The target is a TIGR00725 family protein from Streptomyces. Its binding site combines an exposed strand, a neighbouring helix rich in nonpolar side chains, and the loops around them. Every effect on binding described here is predicted by computation, as is every structure, and none has been measured.

Target sequence: MSHGTSSYSSPVPRRALYVAVVGPGAATPSENQTAQRLGRLLAQQHCIVICGGLGGVMEAVCRGAQSEGGITVGLLPGSSRATGNDFLSVALPTGLGELRNGLVVRSADAVIVVGGSWGTLSEMALAVRTGKPTIVISGWEVRVPGKSEHSELRLASSAEDAVGMMFSMVGPETATDDAV

The starting design is a 93-residue minibinder: SKPNEREITLYPHRRNKDGDDDDEYAREYTIYIDDSDPDEKNFRAEPYLDEDITDEDDIEDFQEYVEEMYENADLVYDQVKTLGDAAEEEDNN

Predicted starting complex, target first:
């Protein structure tokens, strides 16, 4: 075990993972609880939370992350920081409306979906299309004939399960991209 | 189903399987995509709510989701097609 007091001054972890968290803007109590727990876990793992910056699942995950000192980044659809939830470390108005969801997904190393709605389905599809590891907690399951599960969407039973899956899907390669 | 029609089923999760909800897949949306004409984003849907679901708020929520689906038909078509295409591409690669 490295004690981290020489050439690295401390055990420098791999580059922080950017984790996009998506879900309904009006969260059920269960979705709210799951998102808040997820936020705490991501912050404890030194991940950066990226989201659309509004309410519901986005607000809950930001609240959880900030309770553990985590960094939360909101890419807001409009032109004013005032529309962001109260738990953003960084609020960036984009003026892109729903098109900003592409920035949220593309900025991330992995996408975790909490709950579901027709709007959240679009973020799921975008994550899959861009090749991002995608994990769904208590959200919509997608099936096609002849398959018991969608191979690009992993289903997690809890926030803890989702974080574990995420780390298993995101290899050291992501942490060392800048080193090459 | 029709030639070139693809079937994708969406299962909106209702929370806890351990007894707080009595049916994990109480509702389904089976969506059939026909992309044989690139100028038409046609789909048909068979929304399903388990008849054992009698809670008024749950029924209203389901109805609102069905209405939202049709209000956003082009978006729904595009996203469901994308998810279906991705599933097929992995099998072929």
């Amino acid at each position: 075990m490295s004690h981290g007091t020489s050439s690295y001054s401390s055990p420098v972890p791999r580059r922080a993972l950017y984790v996009a968290v998506v879900g309904p803007g009006a969260a059920t109590p269960s979705e709210n609880q799951t998102a808040q727990r997820l936020g705490r876990l991501l912050a404890q793992q030194h991940c950066i939370v990226i989201c659309g910056g509004l309410g519901g699942v986005m607000e809950a995950v930001c609240r959880g992350a900030q309770s553990e000192g985590g960094i939360t980044v909101g890419l807001l659809p409009g032109s004013s920081r005032a529309t962001g939830n109260d738990f953003l470390s960084v609020a960036l108005p984009t003026g892109l409306g729903e098109l900003r969801n592409g920035l949220v997904v593309r900025s991330a190393d992995a996408v975790i979906v909490v709950g579901g709605s027709w709007g959240t389905l679009s973020e799921m599809a975008l994550a899959v299309r861009t090749g991002k590891p995608t994990i769904v907690i208590s959200g919509w399951e997608v099936r096609v004939p002849g398959k018991s599960e969608h191979s690009e969407l992993r289903l997690a039973s809890s926030a803890e399960d989702a974080v574990g899956m995420m780390f298993s899907m995101v290899g050291p390669e992501t942490a060392t991209d800048d080193a090459v | 189903s029709k030639p070139n029609e693809r079937e994708i089923t969406l299962y909106p999760h209702r929370r806890n399987k351990d007894g707080d909800d009595d049916d994990e897949y109480a509702r389904e949306y089976t969506i059939y995509i026909d992309d044989s004409d690139p100028d038409e984003k046609n789909f048909r849907a068979e929304p399903y709510l388990d008849e054992d679901i009698t809670d008024e708020d749950d029924i209203e929520d389901f109805q609102e989701y069905v209405e939202e689906m049709y209000e956003n038909a082009d978006l729904v078509y595009d996203q469901v097609k994308t998810l279906g295409d991705a599933a097929e591409e992995e099998d072929n690669n």

In the starting model, the binder's first strand pairs with the target's strand, with backbone hydrogen bonds running from binder Thr9 and Tyr11 to target Arg143 and Glu141. Binder residues including Leu10, Tyr29, Ile31 and Met69 gather around target Trp118, while the binder's second helix runs along the target's helix and on to the loop containing His150. Each mutant is made from and compared with the reference, meaning the best design so far.

The first mutant, Q79D, sharply decreases predicted affinity. Gln79, in the binder's second helix, rests against Ser122 and Ala125 of the target's helix, but with aspartate there the binder cannot be placed reliably. A likely reason is that a carboxylate must shed water to enter this spot, and neither target residue offers a positive charge in return. The starting design remains the reference.

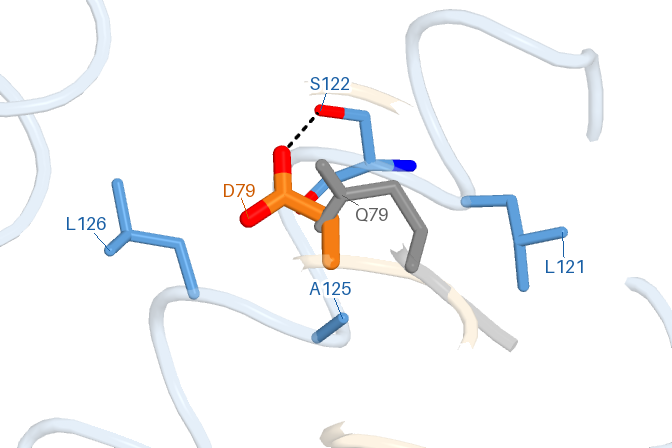
Q79D, with the old side chain in gray, the new one in orange, and target Leu121, Ser122, Ala125 and Leu126 in blue. In every panel, a dashed line is a polar contact in that particular model; a bond that most other predictions lack is treated as absent in the text.

L83E is predicted to be severely damaging and is dropped. One turn further along the same helix, Leu83 nestles among target Leu121, Ala125, Val128 and Val142, and its backbone hydrogen bonds to target His150. The glutamate mutant yields no trustworthy model of the complex. It probably pays twice, giving up leucine's hydrophobic fit and bringing a charge into nonpolar surroundings.

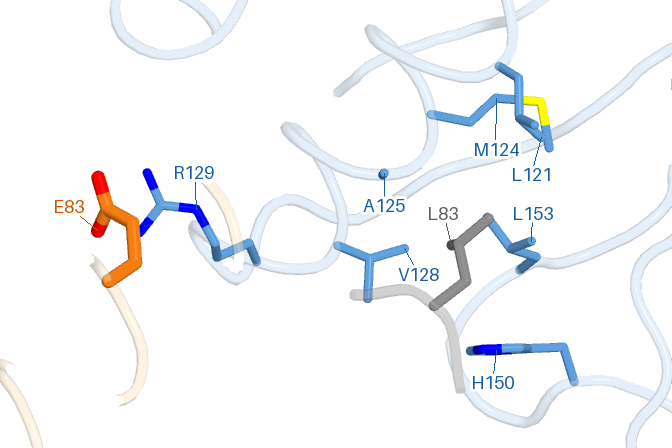
L83E laid onto the earlier design's pose, near target Leu121, Met124, Ala125, Val128 and His150.

With Q79T, predicted affinity increases. Where glutamine touched target Ser122 and Ala125, threonine touches Leu121 and Ser122. Further along the helix, binder Glu88 gains a salt bridge to target Lys147, and binder Glu90 engages target Ser151 more closely. Threonine is short like aspartate, but it is neutral and carries a methyl group, which may explain why it suits a place beside leucine. This mutant becomes the reference.

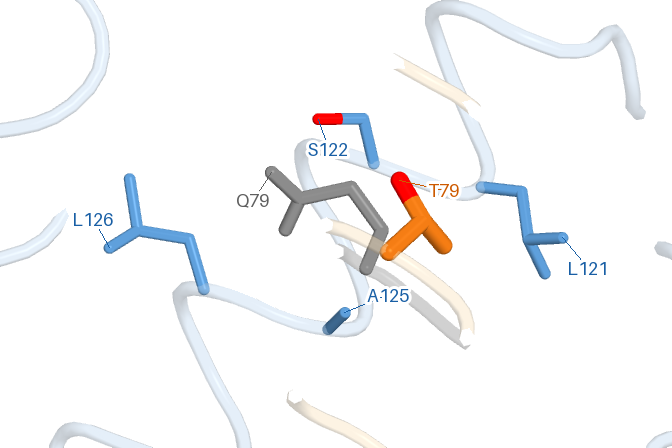
Q79T beside target Leu121, Ser122, Ala125 and Leu126.

G84L is predicted to be advantageous and is carried forward. Gly84, also in the binder's second helix, has no lasting contact with the target, whereas leucine reaches target Val144. Binder Ile8 also comes to lie against target Val142, although binder Asp91 loses its hydrogen bonding to target Ser148. The benefit plausibly comes from covering nonpolar surface, and perhaps from replacing flexible glycine with a good helix former.

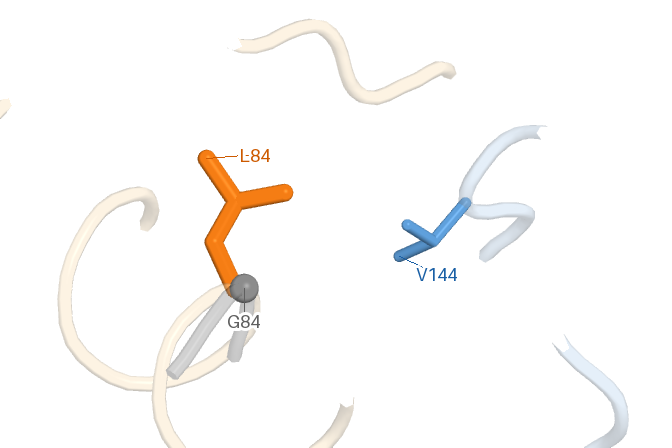
G84L and target Val144.

Predicted affinity increases with A87Y, which joins the reference. The binder's small Ala87 only grazes target Val144 and Lys147. Tyrosine extends from the second helix to meet both, along with target Val142, Glu149 and His150, and the backbone of binder Ala86 gains a hydrogen bond to His150. The ring appears to fill space between the target's strand and loop, outweighing the contacts that binder Leu83 loses with target Leu121 and Val142.

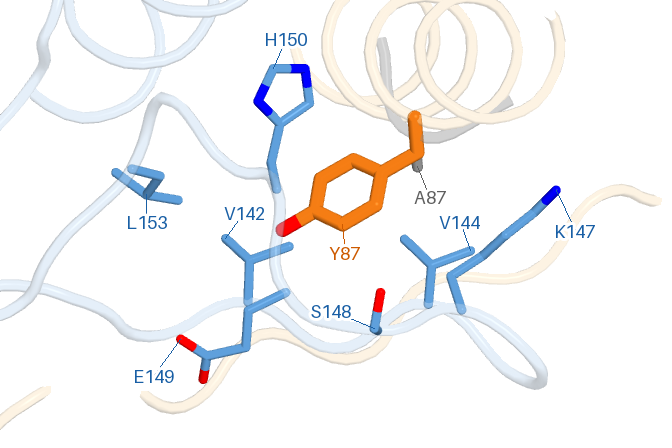
A87Y among target Val142, Val144, Lys147, Glu149 and His150.

E89D leaves predicted affinity essentially unchanged, so the reference stands. Glutamate and the shorter aspartate both form a salt bridge from the binder's second helix to target Arg129, presumably because the long, flexible arginine can adapt to either. A hydrogen bond between binder Tyr25 and target Arg143 disappears at no evident cost.

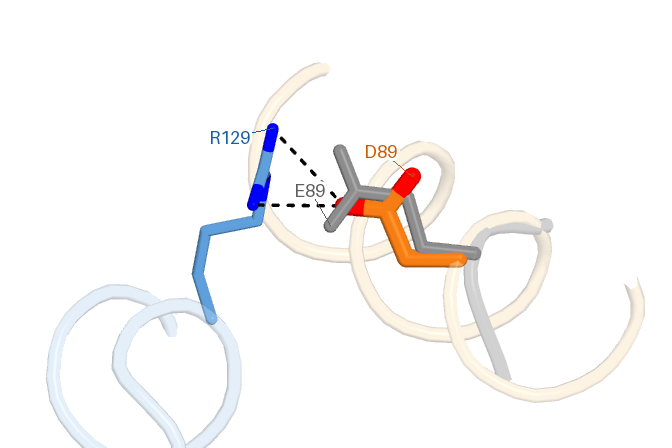
E89D facing target Arg129.

The N16H mutant is predicted to be neutral and is not kept. Position 16 lies in a binder loop, where neither asparagine nor histidine stays in touch with the target. Elsewhere the salt bridge between binder Glu88 and target Lys147 is lost, which suggests that this pairing contributes little.

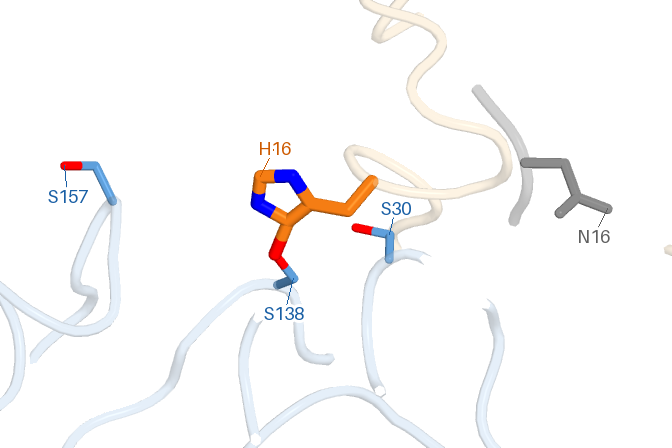
N16H, with the old binder laid onto the new pose, and target Ser30, Ser138 and Ser157.

Q63E makes no appreciable difference to predicted affinity, and the reference keeps glutamine. This position in the binder's first helix has no persistent target contact before or after the edit, so the added charge probably just faces water. The hydrogen bond from binder Tyr25 to target Arg143 again drops out.

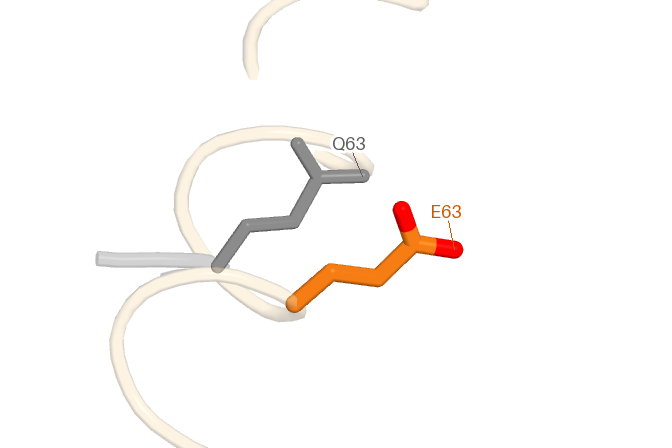
Q63E, with no target residue close enough to be drawn.

H13P increases predicted affinity and gives a new reference. In the loop just after the binder's first strand, His13 touches target Gly139, while proline lies against Gly116, Gly139 and Trp140. Nearby, binder Tyr65 gains side-chain contact with target Trp118 as binder Glu68 loses it, and binder Glu88 parts from target Lys147. Proline's compact ring seems well matched to a surface of glycines and tryptophan, and its restricted backbone may also steady the loop.

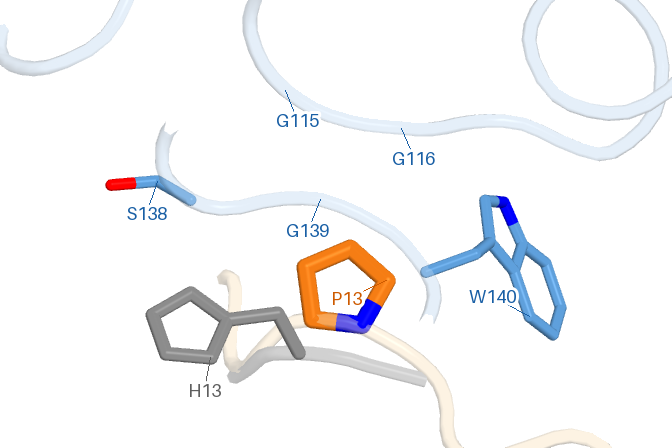
H13P near target Gly116, Ser138, Gly139 and Trp140.

E7A is predicted to be tolerated, with no gain, and is set aside. Glu7, in the binder's first strand, leans on target Pro145, whereas alanine only brushes Val144 and Pro145. The salt bridge from binder Glu88 to target Lys147 reappears. The glutamate side chain seems to add little at this edge of the interface.

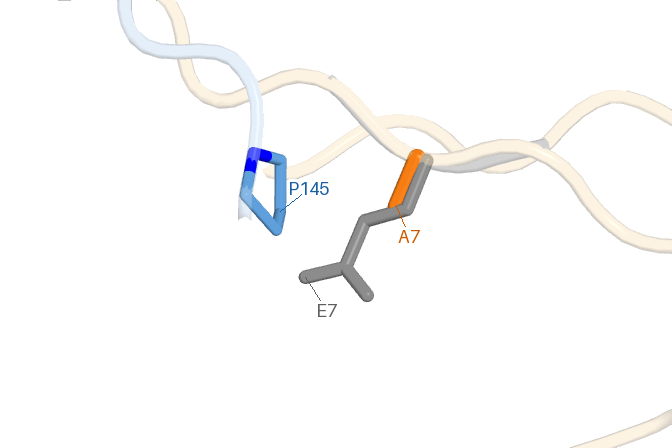
E7A next to target Pro145.

Reversing a charge with E90K leaves predicted affinity about level, and the reference is unchanged. Near the end of the binder's second helix, Glu90 touches target His150 and Ser151 and hydrogen bonds to the serine's backbone and side chain. Lysine retains the histidine contact and the side-chain hydrogen bond, so the sign of the charge apparently matters little. Binder Asp85 also loses its salt bridge to target Arg129, and binder Glu89 sits less snugly against that arginine.

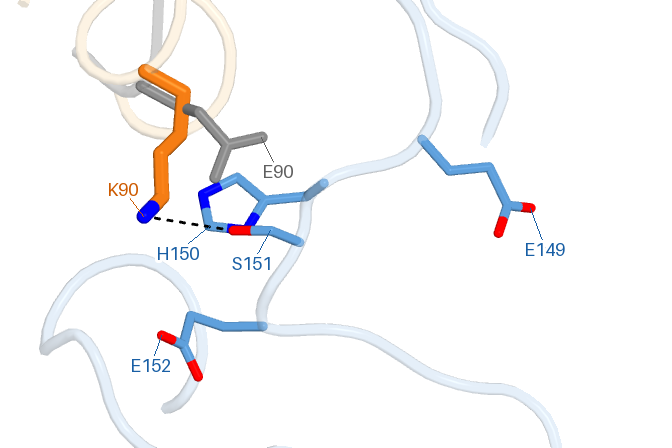
E90K beside target Glu149, His150, Ser151 and Glu152.

For E7D, the prediction is no real change in affinity, so Glu7 stays. Aspartate rests on target Pro145 just as glutamate does. Together with the alanine mutant, this suggests that neither length nor charge is critical at this point on the binder's strand.

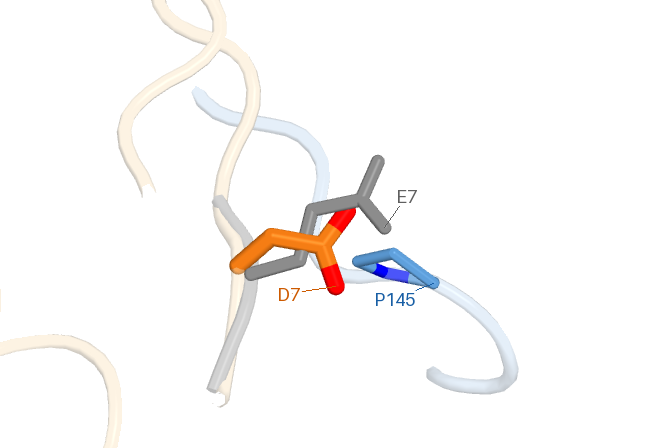
E7D next to target Pro145.

E90D is predicted to be neutral and is not adopted. Despite its shorter reach, aspartate preserves the contacts with target His150 and Ser151, including the hydrogen bonds to the serine. Glutamate, lysine and aspartate all fare alike here, as might be expected at a polar rim open to water.

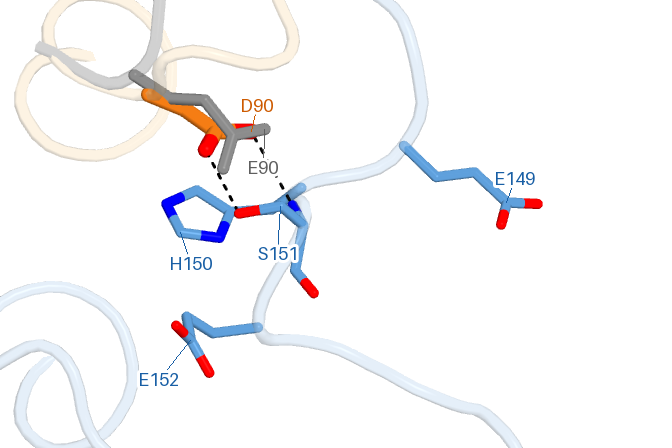
E90D beside target Glu149, His150, Ser151 and Glu152.

Predicted affinity holds steady with E89Q, which leaves the reference in place. Binder Glu89 lies along target Arg129 in a salt bridge, and glutamine replaces this with a hydrogen bond. Binder Asp85 loses its own salt bridge to the arginine too. Surface ion pairs compete with water and often contribute little overall, which may be the case here.

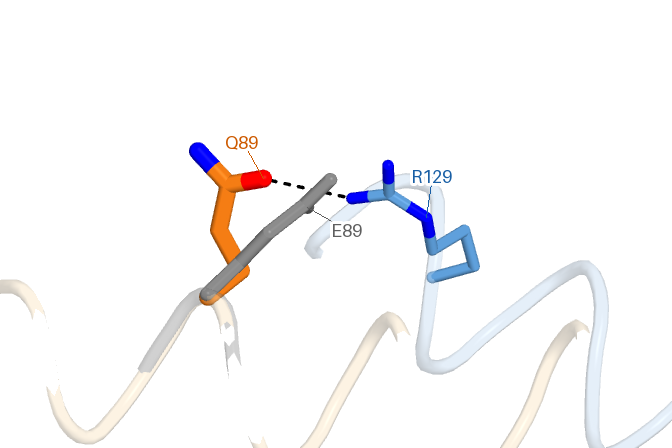
E89Q facing target Arg129.

T82W is predicted to be tolerated but no better, so threonine is retained. From the binder's second helix, Thr82 meets target Ala125 and Arg129, and tryptophan reaches Leu126 as well. Binder Thr79 gains a hydrogen bond to target Ser122, while target Arg129 loses its salt bridge with binder Asp85 and its close fit against binder Glu89. These changes may cancel, though the contacts alone do not settle why the larger ring brings no benefit.

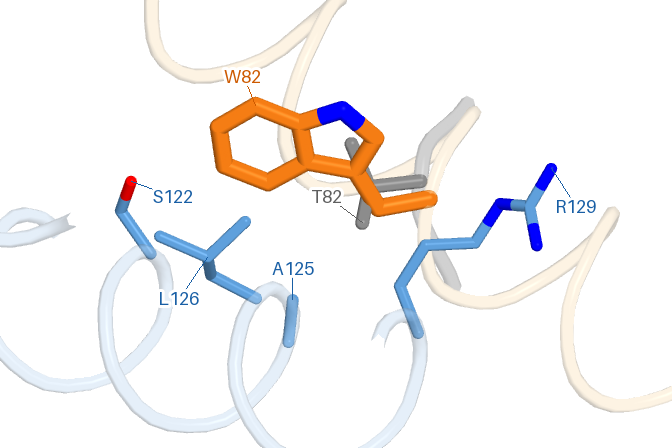
T82W near target Ser122, Ala125, Leu126 and Arg129.

With Y25E, predicted affinity stays much the same, and the edit is not carried forward. Tyr25, in a binder loop, only skims target Glu141 and Arg143. Glutamate forms a salt bridge with Arg143, and binder Tyr11 gains a hydrogen bond to the same residue. The attraction may be offset by the cost of shedding water or by the negative charge of nearby Glu141.

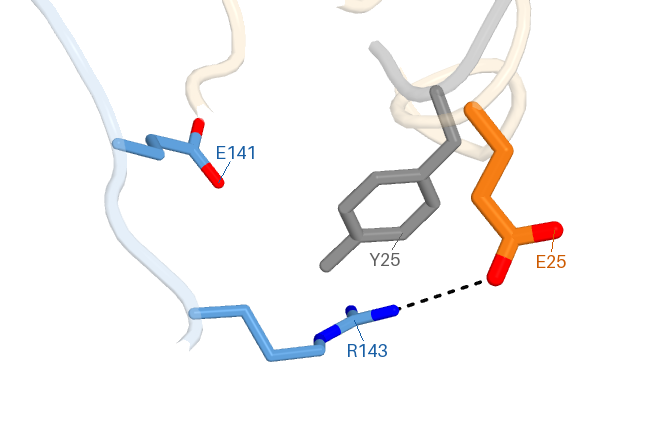
Y25E with target Glu141 and Arg143.

Y65I is predicted to be tolerated without improving on the reference. Tyr65, in the binder's first helix, touches target Trp118 and Trp140 and hydrogen bonds to the backbone of target Gly116. Isoleucine keeps only the contact with Trp118 and the hydrogen bond that the binder's backbone makes to it, and binder Tyr29 slips away from that tryptophan. Nonpolar cover for Trp118 may be the main job of this side chain.

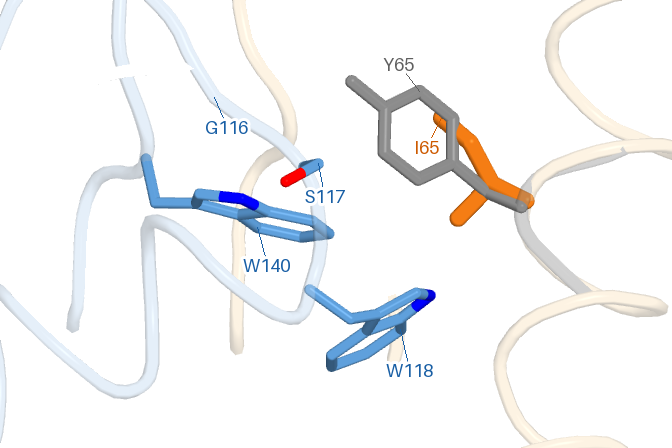
Y65I among target Gly116, Ser117, Trp118 and Trp140.

The best design overall is H13P/Q79T/G84L/A87Y, which has a confidently modelled interface and a large increase in predicted affinity over the start. Its sequence is: SKPNEREITLYPPRRNKDGDDDDEYAREYTIYIDDSDPDEKNFRAEPYLDEDITDEDDIEDFQEYVEEMYENADLVYDTVKTLLDAYEEEDNN

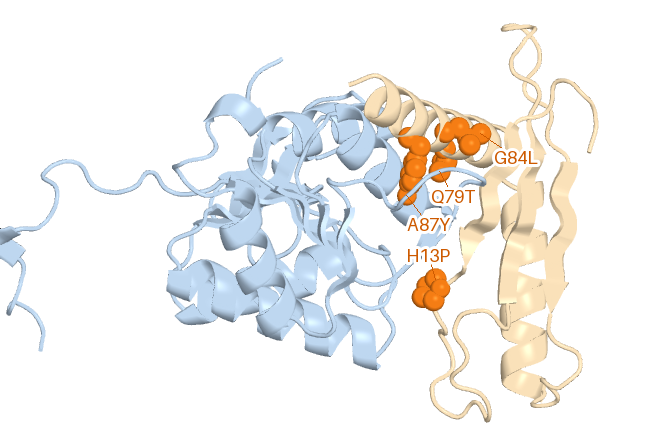
The whole final complex, with the target in pale blue, the binder in pale orange and the side chains of H13P/Q79T/G84L/A87Y as orange spheres.

Against this target, the predictions favor a paired strand surrounded by close, largely nonpolar packing. Binder Thr9 and Tyr11 supply the backbone pairing, while Leu10, Tyr29, Ile31, Met69, Leu75 and Val76 enclose target Trp118, although these roles rest on the modelled structure and were not tested by edits. Either tyrosine or isoleucine serves at binder position 65, and proline is favored at 13, against target Gly116, Gly139 and Trp140.

Along the binder's second helix, the predictions favor a small, neutral threonine at 79 beside target Leu121, leucine at 83 against the target's helix, leucine at 84 on target Val144, and a large aromatic tyrosine at 87 between the target's strand and loop. The edits tried at binder positions 7, 16, 25, 63, 82, 89 and 90 leave predicted affinity about the same, so an extra surface salt bridge or added bulk is no guarantee of a gain. The thing to avoid is an acidic side chain at binder position 79 or 83, where it would face the largely nonpolar surface of the target's helix.